The target was a bacterial protein of the TIGR04540 family, possibly a single domain of it, and the binder was an antibody Fv directed at a site made of helices and a loop.

Target sequence: MNILKNPTTVKLLAAQLILACDAYISMKISEKQFKDLIFHYASYHGTKLFSHNGINPTVINRIGKKRLELVNIMLQGFQYKL

Starting Fv: VH: QVQLQESGPGLVKPSETLSLTCTVSGFPISGYPWHWVRQAPGKGLEWLGVIFLGYGTKYNTPFTSRLTISVDTSKNQFSLKLSSVTAADTAVYYCARIESLTFAHWGQGTLVTVSS VL: EIVLTQSPDFQSVTPKEKVTITCRASQSVNSRLHWYQQKPDQSPKLLIKHATTLDSGIPSRFSGSGSGTDFTLTINSLEAEDAATYYCQQVRNLPLTFGQGTKLEIK

In silico complex, binder last:
Amino acid sequence: MNILKNPTTVKLLAAQLILACDAYISMKISEKQFKDLIFHYASYHGTKLFSHNGINPTVINRIGKKRLELVNIMLQGFQYKL
Amino acid sequence: QVQLQESGPGLVKPSETLSLTCTVSGFPISGYPWHWVRQAPGKGLEWLGVIFLGYGTKYNTPFTSRLTISVDTSKNQFSLKLSSVTAADTAVYYCARIESLTFAHWGQGTLVTVSS
Amino acid sequence: EIVLTQSPDFQSVTPKEKVTITCRASQSVNSRLHWYQQKPDQSPKLLIKHATTLDSGIPSRFSGSGSGTDFTLTINSLEAEDAATYYCQQVRNLPLTFGQGTKLEIK
């Protein structure tokens, strides 16, 4: 599985989230691998992942409601540092 | 600490439905897959199926016509129903959570005997 | 379905000797193979994950090796408490499958 750790655009980040969610749903990656990747995107690509009011609407539109639910579950306990 | 506990009748009559519940403590059911495994007395381990609430279920091939796995999110429980049981279904039944693609959290198991 | 075949089915072993148990998969599982120990009336206990990684708290006398289709669990100096049944399990594909088990007894 070839998931980019450091996507350079919002569109590319959304594509990686689709790959990661689908891999988790099919049990090809572990819960820890998935959570670690989501925390990495939140920490280092937060400007692409988040907007003013939560998850970036462009990301939401591209990944869909079911994958968004998983992303939000994995983000539980994440704190954005100032 | 995550804890899983099986519950249900220990004795089931042939041709009836075996029904078990796994109660999950200290961890929410939603967003994670949950498994059932059994072991007939003196025999090996047999994977029965998995439920991933909102994403689907998968059953082992011999059980596709008889097995139903379901979730009650309000009670944080998932359940197994196995219809039309015979003596061959006598086993210890385990519920389990996969973490890192391992069965890291197992229930203690419950023996179900199928007998007249 | 991926079938796992263990060898031997049974082994009687003298303490402090080396024990080797094998697991052969009917098709490649890469490194997605785990080893469990089960004592009578207990749930299975994870020993080795991902073919080679010792689980936390497992004694260093246990080790795992292999990839693809051929896997080995080794106990380098058998202790009396290691008398148990050992199972391999693949997690590459659903349905998840287990080997038939290997029972170790102490002479």
């Amino acid at each position: 599985m070839n998931i980019l750790k450091n996507p350079t655009t919002v569109k590319l980040l959304a594509a990686q989230l689709i790959l990661a969610c689908d891999a988790y749903i099919s049990m090809k990656i572990s819960e820890k691998q998935f959570k670690d990747l989501i925390f990495h995107y939140a920490s280092y690509h937060g400007t692409k992942l988040f907007s003013h009011n939560g998850i970036n609407p462009t990301v939401i539109n591209r990944i869909g409601k079911k994958r968004l639910e998983l992303v939000n579950i994995m983000l539980q306990g994440f704190q954005y540092k100032l | 600490q995550v804890q899983l506990q099986e519950s249900g009748p220990g004795l089931v009559k042939p041709s009836e439905t075996l029904s078990l519940t796994c109660t999950v403590s200290g961890f929410p059911i939603s967003g994670y897959p949950w498994h059932w495994v059994r072991q007939a007395p003196g025999k090996g381990l047999e994977w029965l199926g998995v439920i991933f609430l909102g994403y689907g279920t998968k059953y082992n091939t011999p059980f596709t016509s008889r097995l139903t796995i379901s979730v009650d999110t309000s009670k944080n429980q998932f359940s197994l129903k196995l219809s039309s049981v015979t003596a061959a279904d006598t086993a210890v039944y385990y519920c389990a959570r996969i973490e890192s693609l391992t069965f890291a959290h197992w229930g203690q198991g419950t023996l179900v005997t199928v007998s007249s | 379905e991926i079938v796992l075949t263990q060898s031997p089915d049974f082994q009687s072993v003298t303490p402090k000797e080396k024990v080797t148990i094998t697991c052969r998969a009917s098709q490649s599982v890469n490194s997605r193979l785990h080893w469990y120990q089960q004592k009578p009336d207990q749930s299975p206990k994870l020993l080795i994950k991902h073919a080679t990684t010792l689980d936390s708290g497992i004694p260093s006398r246990f080790s795992g090796s292999g990839s693809g289709t051929d896997f080995t669990l080794t106990i380098n100096s058998l202790e009396a408490e290691d008398a148990a049944t050992y199972y391999c399990q693949q997690v590459r594909n659903l349905p998840l499958t287990f080997g038939q088990g290997t029972k170790l007894e102490i002479k």

The site comprised the helical target residues Y24, I25, S26, E31, K66, R67, L70, I73 and M74, and the loop residues M27, K28, I29 and S30. Residues are numbered sequentially along each chain, not by an antibody convention. All structures and changes in binding described here were computed, and none was measured experimentally.

In the starting model, heavy-chain Y32, F52 and Y55 covered the helical surface, and heavy-chain R97 formed a salt bridge with target E31. Heavy-chain P33, H35 and V50 and light-chain L94 surrounded target M27. Each variant was made from, and compared with, the best design so far, termed the incumbent.

Heavy-chain Y32G, in CDR-H1, sharply decreased predicted affinity. The tyrosine had rested against target E31, I73 and M74, and with glycine the Fv could no longer be placed reliably. Removing the ring probably left the hydrophobic surface of target I73 and M74 uncovered, and it may also have loosened the loop.

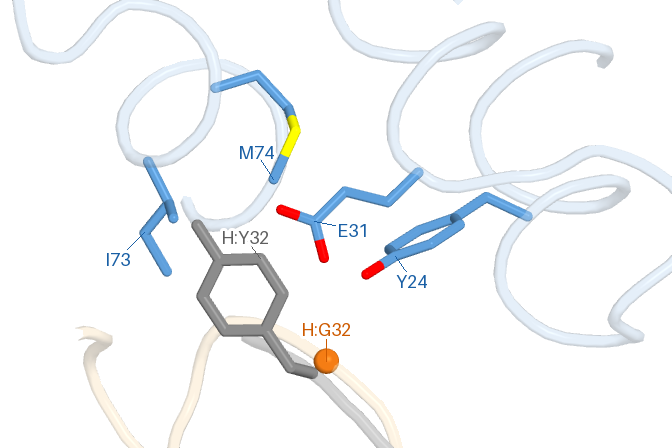
Heavy-chain Y32G, with the old side chain in gray, the new residue in orange and target Y24, E31, I73 and M74 in blue. Only one of the repeated predictions is pictured each time, with dashes for its possible hydrogen bonds; the text goes by what most predictions agree on, which may be fewer bonds.

At the adjacent position, heavy-chain G31N was predicted to diminish binding severely. The glycine backbone had formed a hydrogen bond with target Y24, whereas the variant gave no dependable binding geometry. Glycine allows close approaches and backbone angles that are difficult for other residues, and either property may have mattered here.

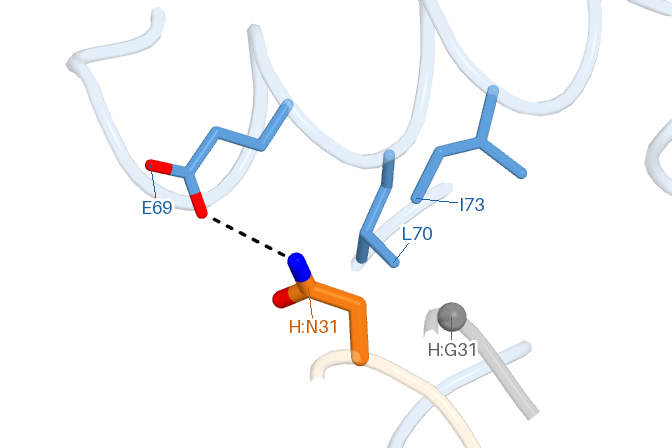
Heavy-chain G31N near target E69, L70 and I73.

With heavy-chain P33M, also in CDR-H1, computed binding went down. The proline had touched target M27, but the modelled complex with methionine was too uncertain to assign contacts. A flexible side chain with no hydrogen-bond donor may have offered nothing to offset the loss of proline's rigidity.

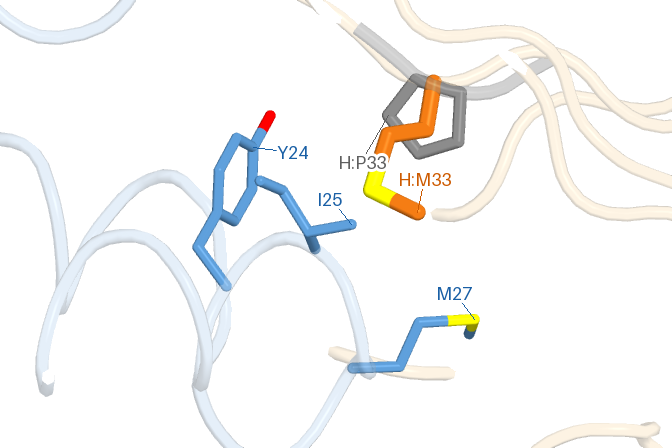
Heavy-chain P33M beside target Y24, I25 and M27.

Heavy-chain Y55F, in CDR-H2, increased predicted affinity and became the incumbent. The tyrosine had lain against target I25, K66 and L70 and hydrogen-bonded to the K66 backbone. Phenylalanine gave up that bond, kept the packing and also reached target R67. At target M27, light-chain L96 came into contact as heavy-chain V50 withdrew. The hydroxyl thus appeared dispensable, perhaps because a plain ring better suited the aliphatic surface of this patch.

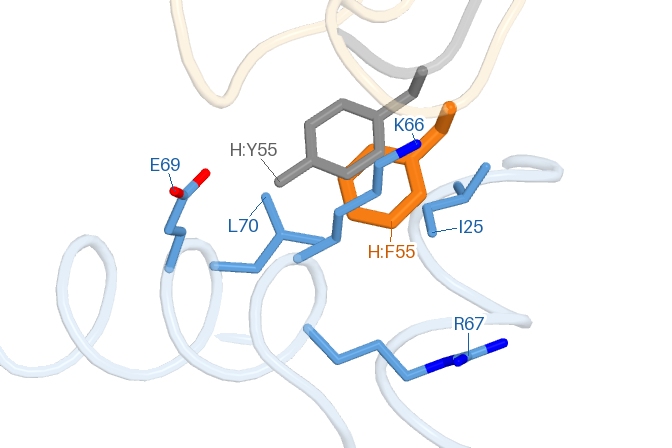
Heavy-chain Y55F among target I25, K66, R67, E69 and L70.

The CDR-H3 mutation heavy-chain S100D was predicted to boost binding and was carried forward. Serine had only grazed target E31, and aspartate only grazed target S30, so the benefit probably arose from shifts around it. Heavy-chain I98 now met target M27, light-chain R32 leaned on target K28, and heavy-chain L101 moved from target E31, K32 and K35 to S30. The Fv seemed to have settled more closely onto the target loop.

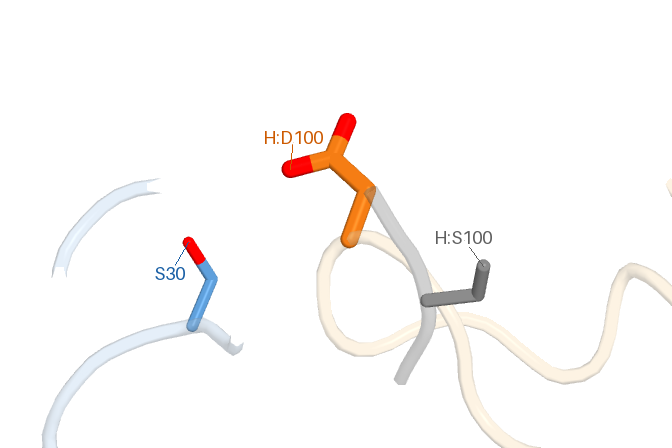
Heavy-chain S100D near target S30, with the previous binder superimposed on the new pose.

Heavy-chain I98A, in the same CDR, underperformed the incumbent in silico. Alanine lost the isoleucine's contact with target M27 and merely brushed target E31. Packing of light-chain R32 against target K28 and of light-chain L96 against M27 also disappeared. A new hydrogen bond from heavy-chain D100 to target S30 apparently did not compensate for the reduced enclosure of the methionine.

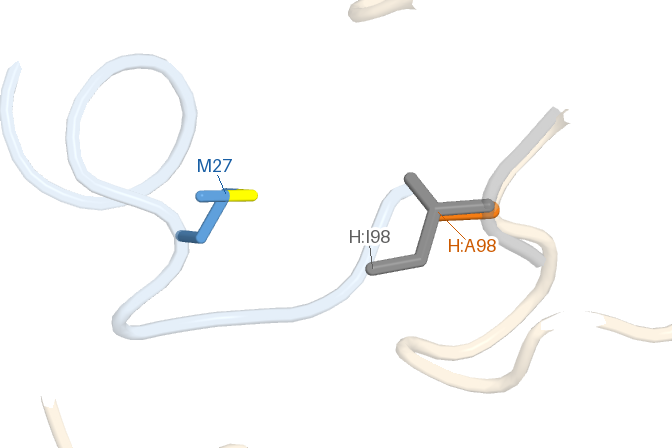
Heavy-chain I98A beside target M27.

When heavy-chain Y32V was combined with light-chain R32Q, computed binding went down steeply. Valine made only glancing contact with target Y24 and E31 and did not reach I73 or M74. In CDR-L1, the arginine had hydrogen-bonded to the backbone of target M27 and K28 and packed against K28, whereas glutamine made no persistent contact. Light-chain L96 also left M27. Light-chain R92 and N93 gained hydrogen bonds to target K28, although R92 brought its positive charge near that lysine. Both mutations removed interactions, so their shares of the loss could not be separated.

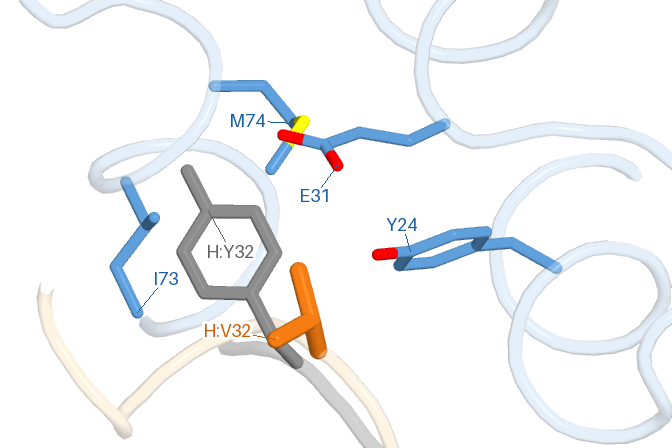
Heavy-chain Y32V with target Y24, E31, I73 and M74.

Heavy-chain I98Q caused a large decrease in predicted affinity. Isoleucine had provided a nonpolar surface for target M27, and the glutamine variant had no well-defined position on the target. An amide is costly to bury without hydrogen-bond partners, which may explain why it fared worse than alanine.

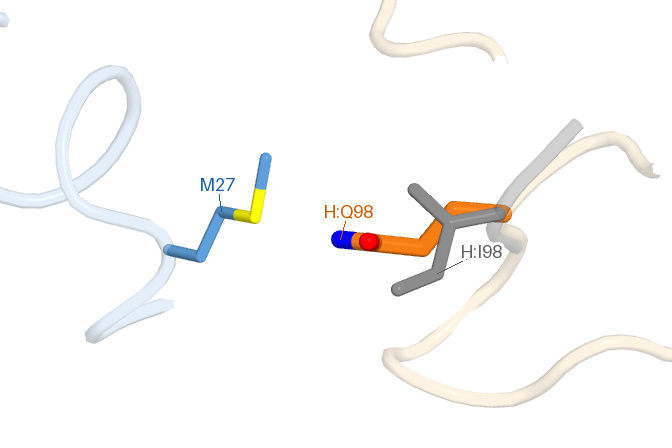
Heavy-chain I98Q beside target M27.

In CDR-H2, heavy-chain F52M was predicted to diminish binding. Methionine touched target Y24, I25 and L70 just as phenylalanine had, so the contacts did not explain the result. One possibility is the greater cost of ordering a flexible, unbranched side chain.

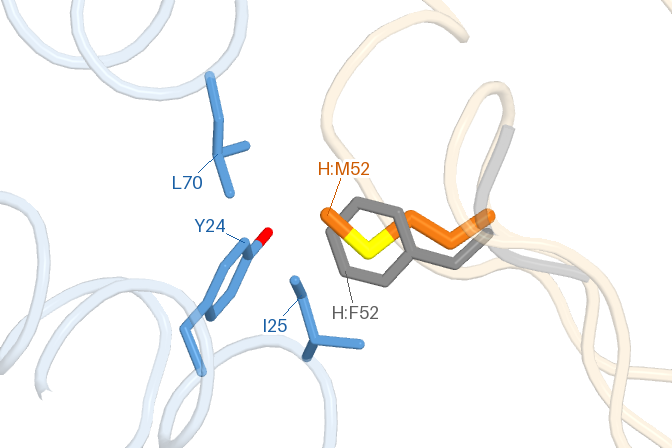
Heavy-chain F52M with target Y24, I25 and L70.

Heavy-chain F55G underperformed by a wide margin in silico. The ring had covered target I25, K66 and L70, and without it no trustworthy complex was obtained. Taken with heavy-chain Y55F, this suggested that the useful part of the original tyrosine had been its hydrophobic ring.

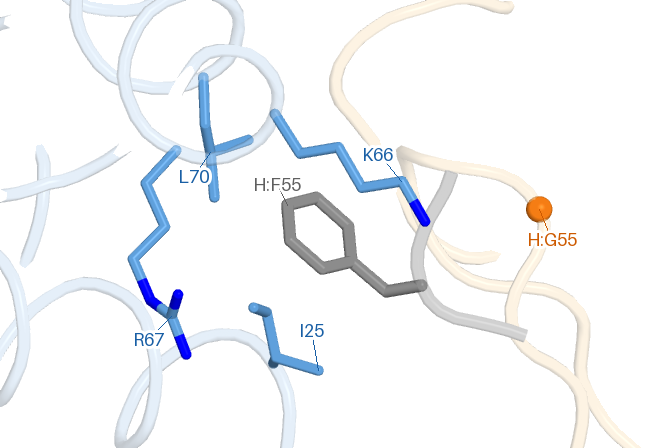
Heavy-chain F55G, superimposed on the earlier design's pose, with target I25, K66, R67 and L70.

Heavy-chain P33H and F52L were introduced together, and predicted affinity increased, making this variant the incumbent. In the preceding incumbent, the proline had only skimmed target Y24. Histidine hydrogen-bonded to the backbone of target Y24 and I25 and packed against both residues and M27. The smaller leucine kept contact with target I25 but relinquished Y24 and L70. The light-chain R92 backbone gained a hydrogen bond to target K28, while light-chain R32 and L96 lost their packing against K28 and M27, respectively. Leucine may have made room for an imidazole ring that could both pack and hydrogen-bond, but neither mutation was tested alone.

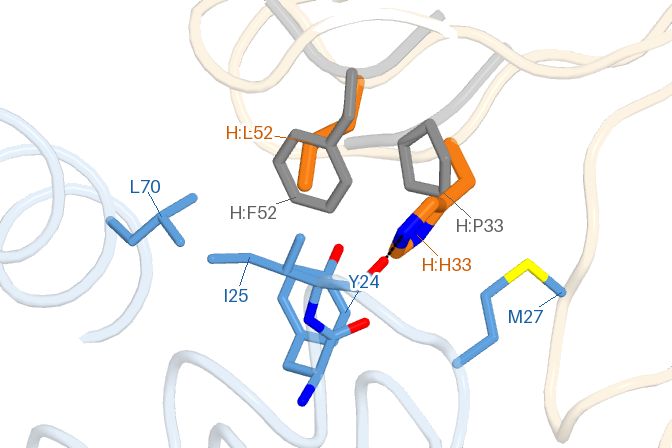
Heavy-chain P33H and F52L with target Y24, I25, M27 and L70.

Heavy-chain F55G was then repeated in this background, where computed binding went down drastically. Phenylalanine had still covered target I25, K66 and L70, and its removal again left the placement of the Fv uncertain. The contacts added by heavy-chain H33 evidently could not stand in for it.

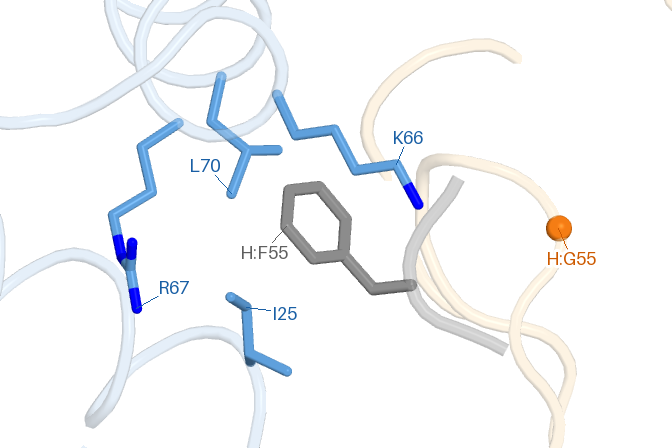
Heavy-chain F55G overlaid on the pose of the preceding design, near target I25, K66, R67 and L70.

Pairing heavy-chain L52P with light-chain R92K greatly decreased predicted affinity. Both positions kept their own contacts, proline with target I25 and the CDR-L3 lysine through its backbone with target K28. However, heavy-chain G54 lost its backbone hydrogen bond to target K66, and heavy-chain F55 parted from target L70. These losses were consistent with proline distorting CDR-H2, although a contribution from the light-chain mutation could not be excluded.

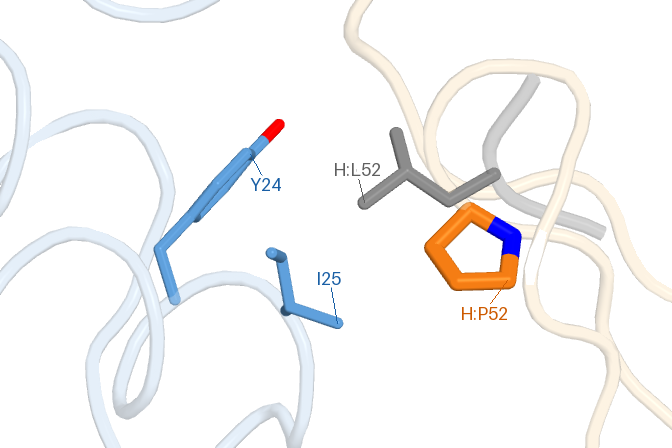
Heavy-chain L52P beside target Y24 and I25.

Heavy-chain R97K, in CDR-H3, left computed binding essentially unchanged and was not retained. Lysine preserved the arginine's salt bridge with target E31, suggesting that the positive charge mattered more than the group carrying it.

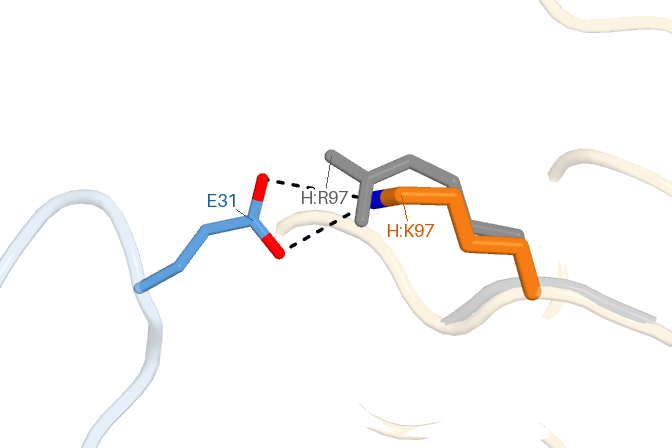
Heavy-chain R97K with target E31.

Light-chain L96F, in CDR-L3, performed about as well as the incumbent in silico and was not adopted. Leucine had been at the edge of contact with target M27, and phenylalanine packed against it. The extra bulk may have added little because heavy-chain H33, H35 and I98 already surrounded the methionine.

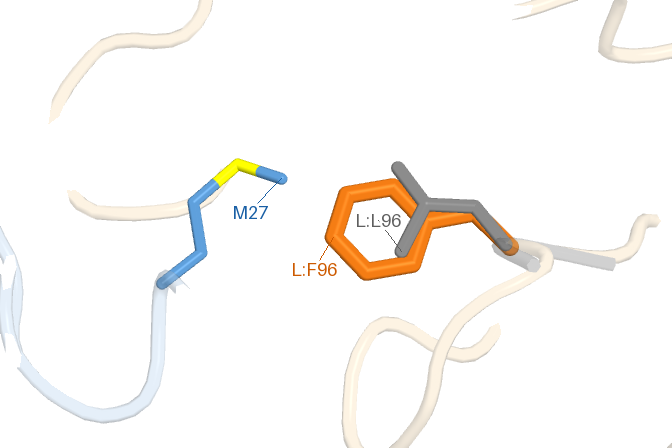
Light-chain L96F beside target M27.

The combination of heavy-chain L53S and I98R was predicted to diminish binding. Neither leucine nor serine at the CDR-H2 position engaged the target consistently, and arginine, like isoleucine, lay against target M27. Heavy-chain V50 and light-chain L94 gained contact with M27, while light-chain R92 lost its backbone hydrogen bond to target K28. A charge beside the methionine may have been unfavorable, but an indirect effect of the serine on CDR-H2 was also possible.

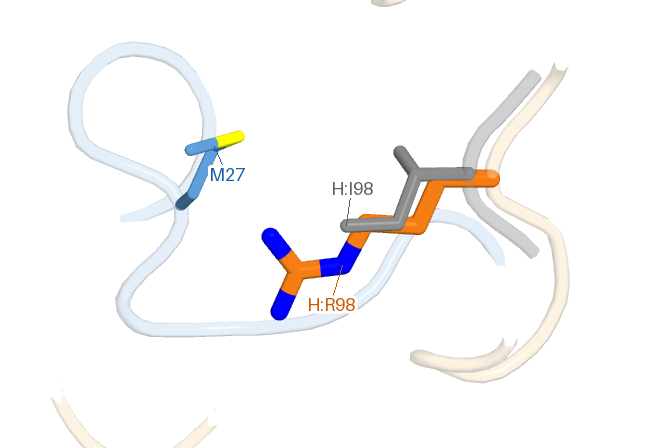
Heavy-chain I98R beside target M27.

The best design overall carried heavy-chain P33H, F52L, Y55F and S100D, with an unchanged light chain. It far outperformed the starting Fv in silico, and its interface was modelled with confidence.

Final Fv: VH: QVQLQESGPGLVKPSETLSLTCTVSGFPISGYHWHWVRQAPGKGLEWLGVILLGFGTKYNTPFTSRLTISVDTSKNQFSLKLSSVTAADTAVYYCARIEDLTFAHWGQGTLVTVSS VL: EIVLTQSPDFQSVTPKEKVTITCRASQSVNSRLHWYQQKPDQSPKLLIKHATTLDSGIPSRFSGSGSGTDFTLTINSLEAEDAATYYCQQVRNLPLTFGQGTKLEIK

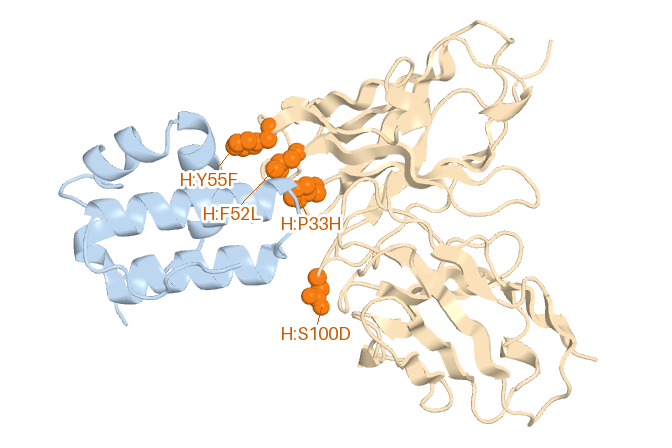
The final complex, with the target in pale blue, the binder in pale orange and the side chains that differ from the start as orange spheres.

For this target, the predictions favored aromatic cover of the helical surface, with tyrosine at heavy-chain 32 over target E31, I73 and M74, and phenylalanine at heavy-chain 55 over target I25, K66 and L70. They also favored histidine at heavy-chain 33 paired with leucine at 52, which together supplied packing and hydrogen bonds to the backbone of target Y24 and I25. Target M27 was best served by nonpolar bulk at heavy-chain 98, alongside heavy-chain H33 and H35, and target E31 accepted either arginine or lysine at heavy-chain 97. Aspartate was preferred to serine at heavy-chain 100, apparently through its effect on neighboring contacts, while light-chain R32, R92 and N93 supplied hydrogen bonds to target K28. The predictions argued against removing the rings at heavy-chain 32 and 55, replacing heavy-chain G31 with asparagine, placing methionine at heavy-chain 33 or 52, and making heavy-chain 98 small or polar. Proline at heavy-chain 52, arginine at heavy-chain 98 and loss of light-chain R32 also appeared unfavorable, although each was seen only alongside another mutation.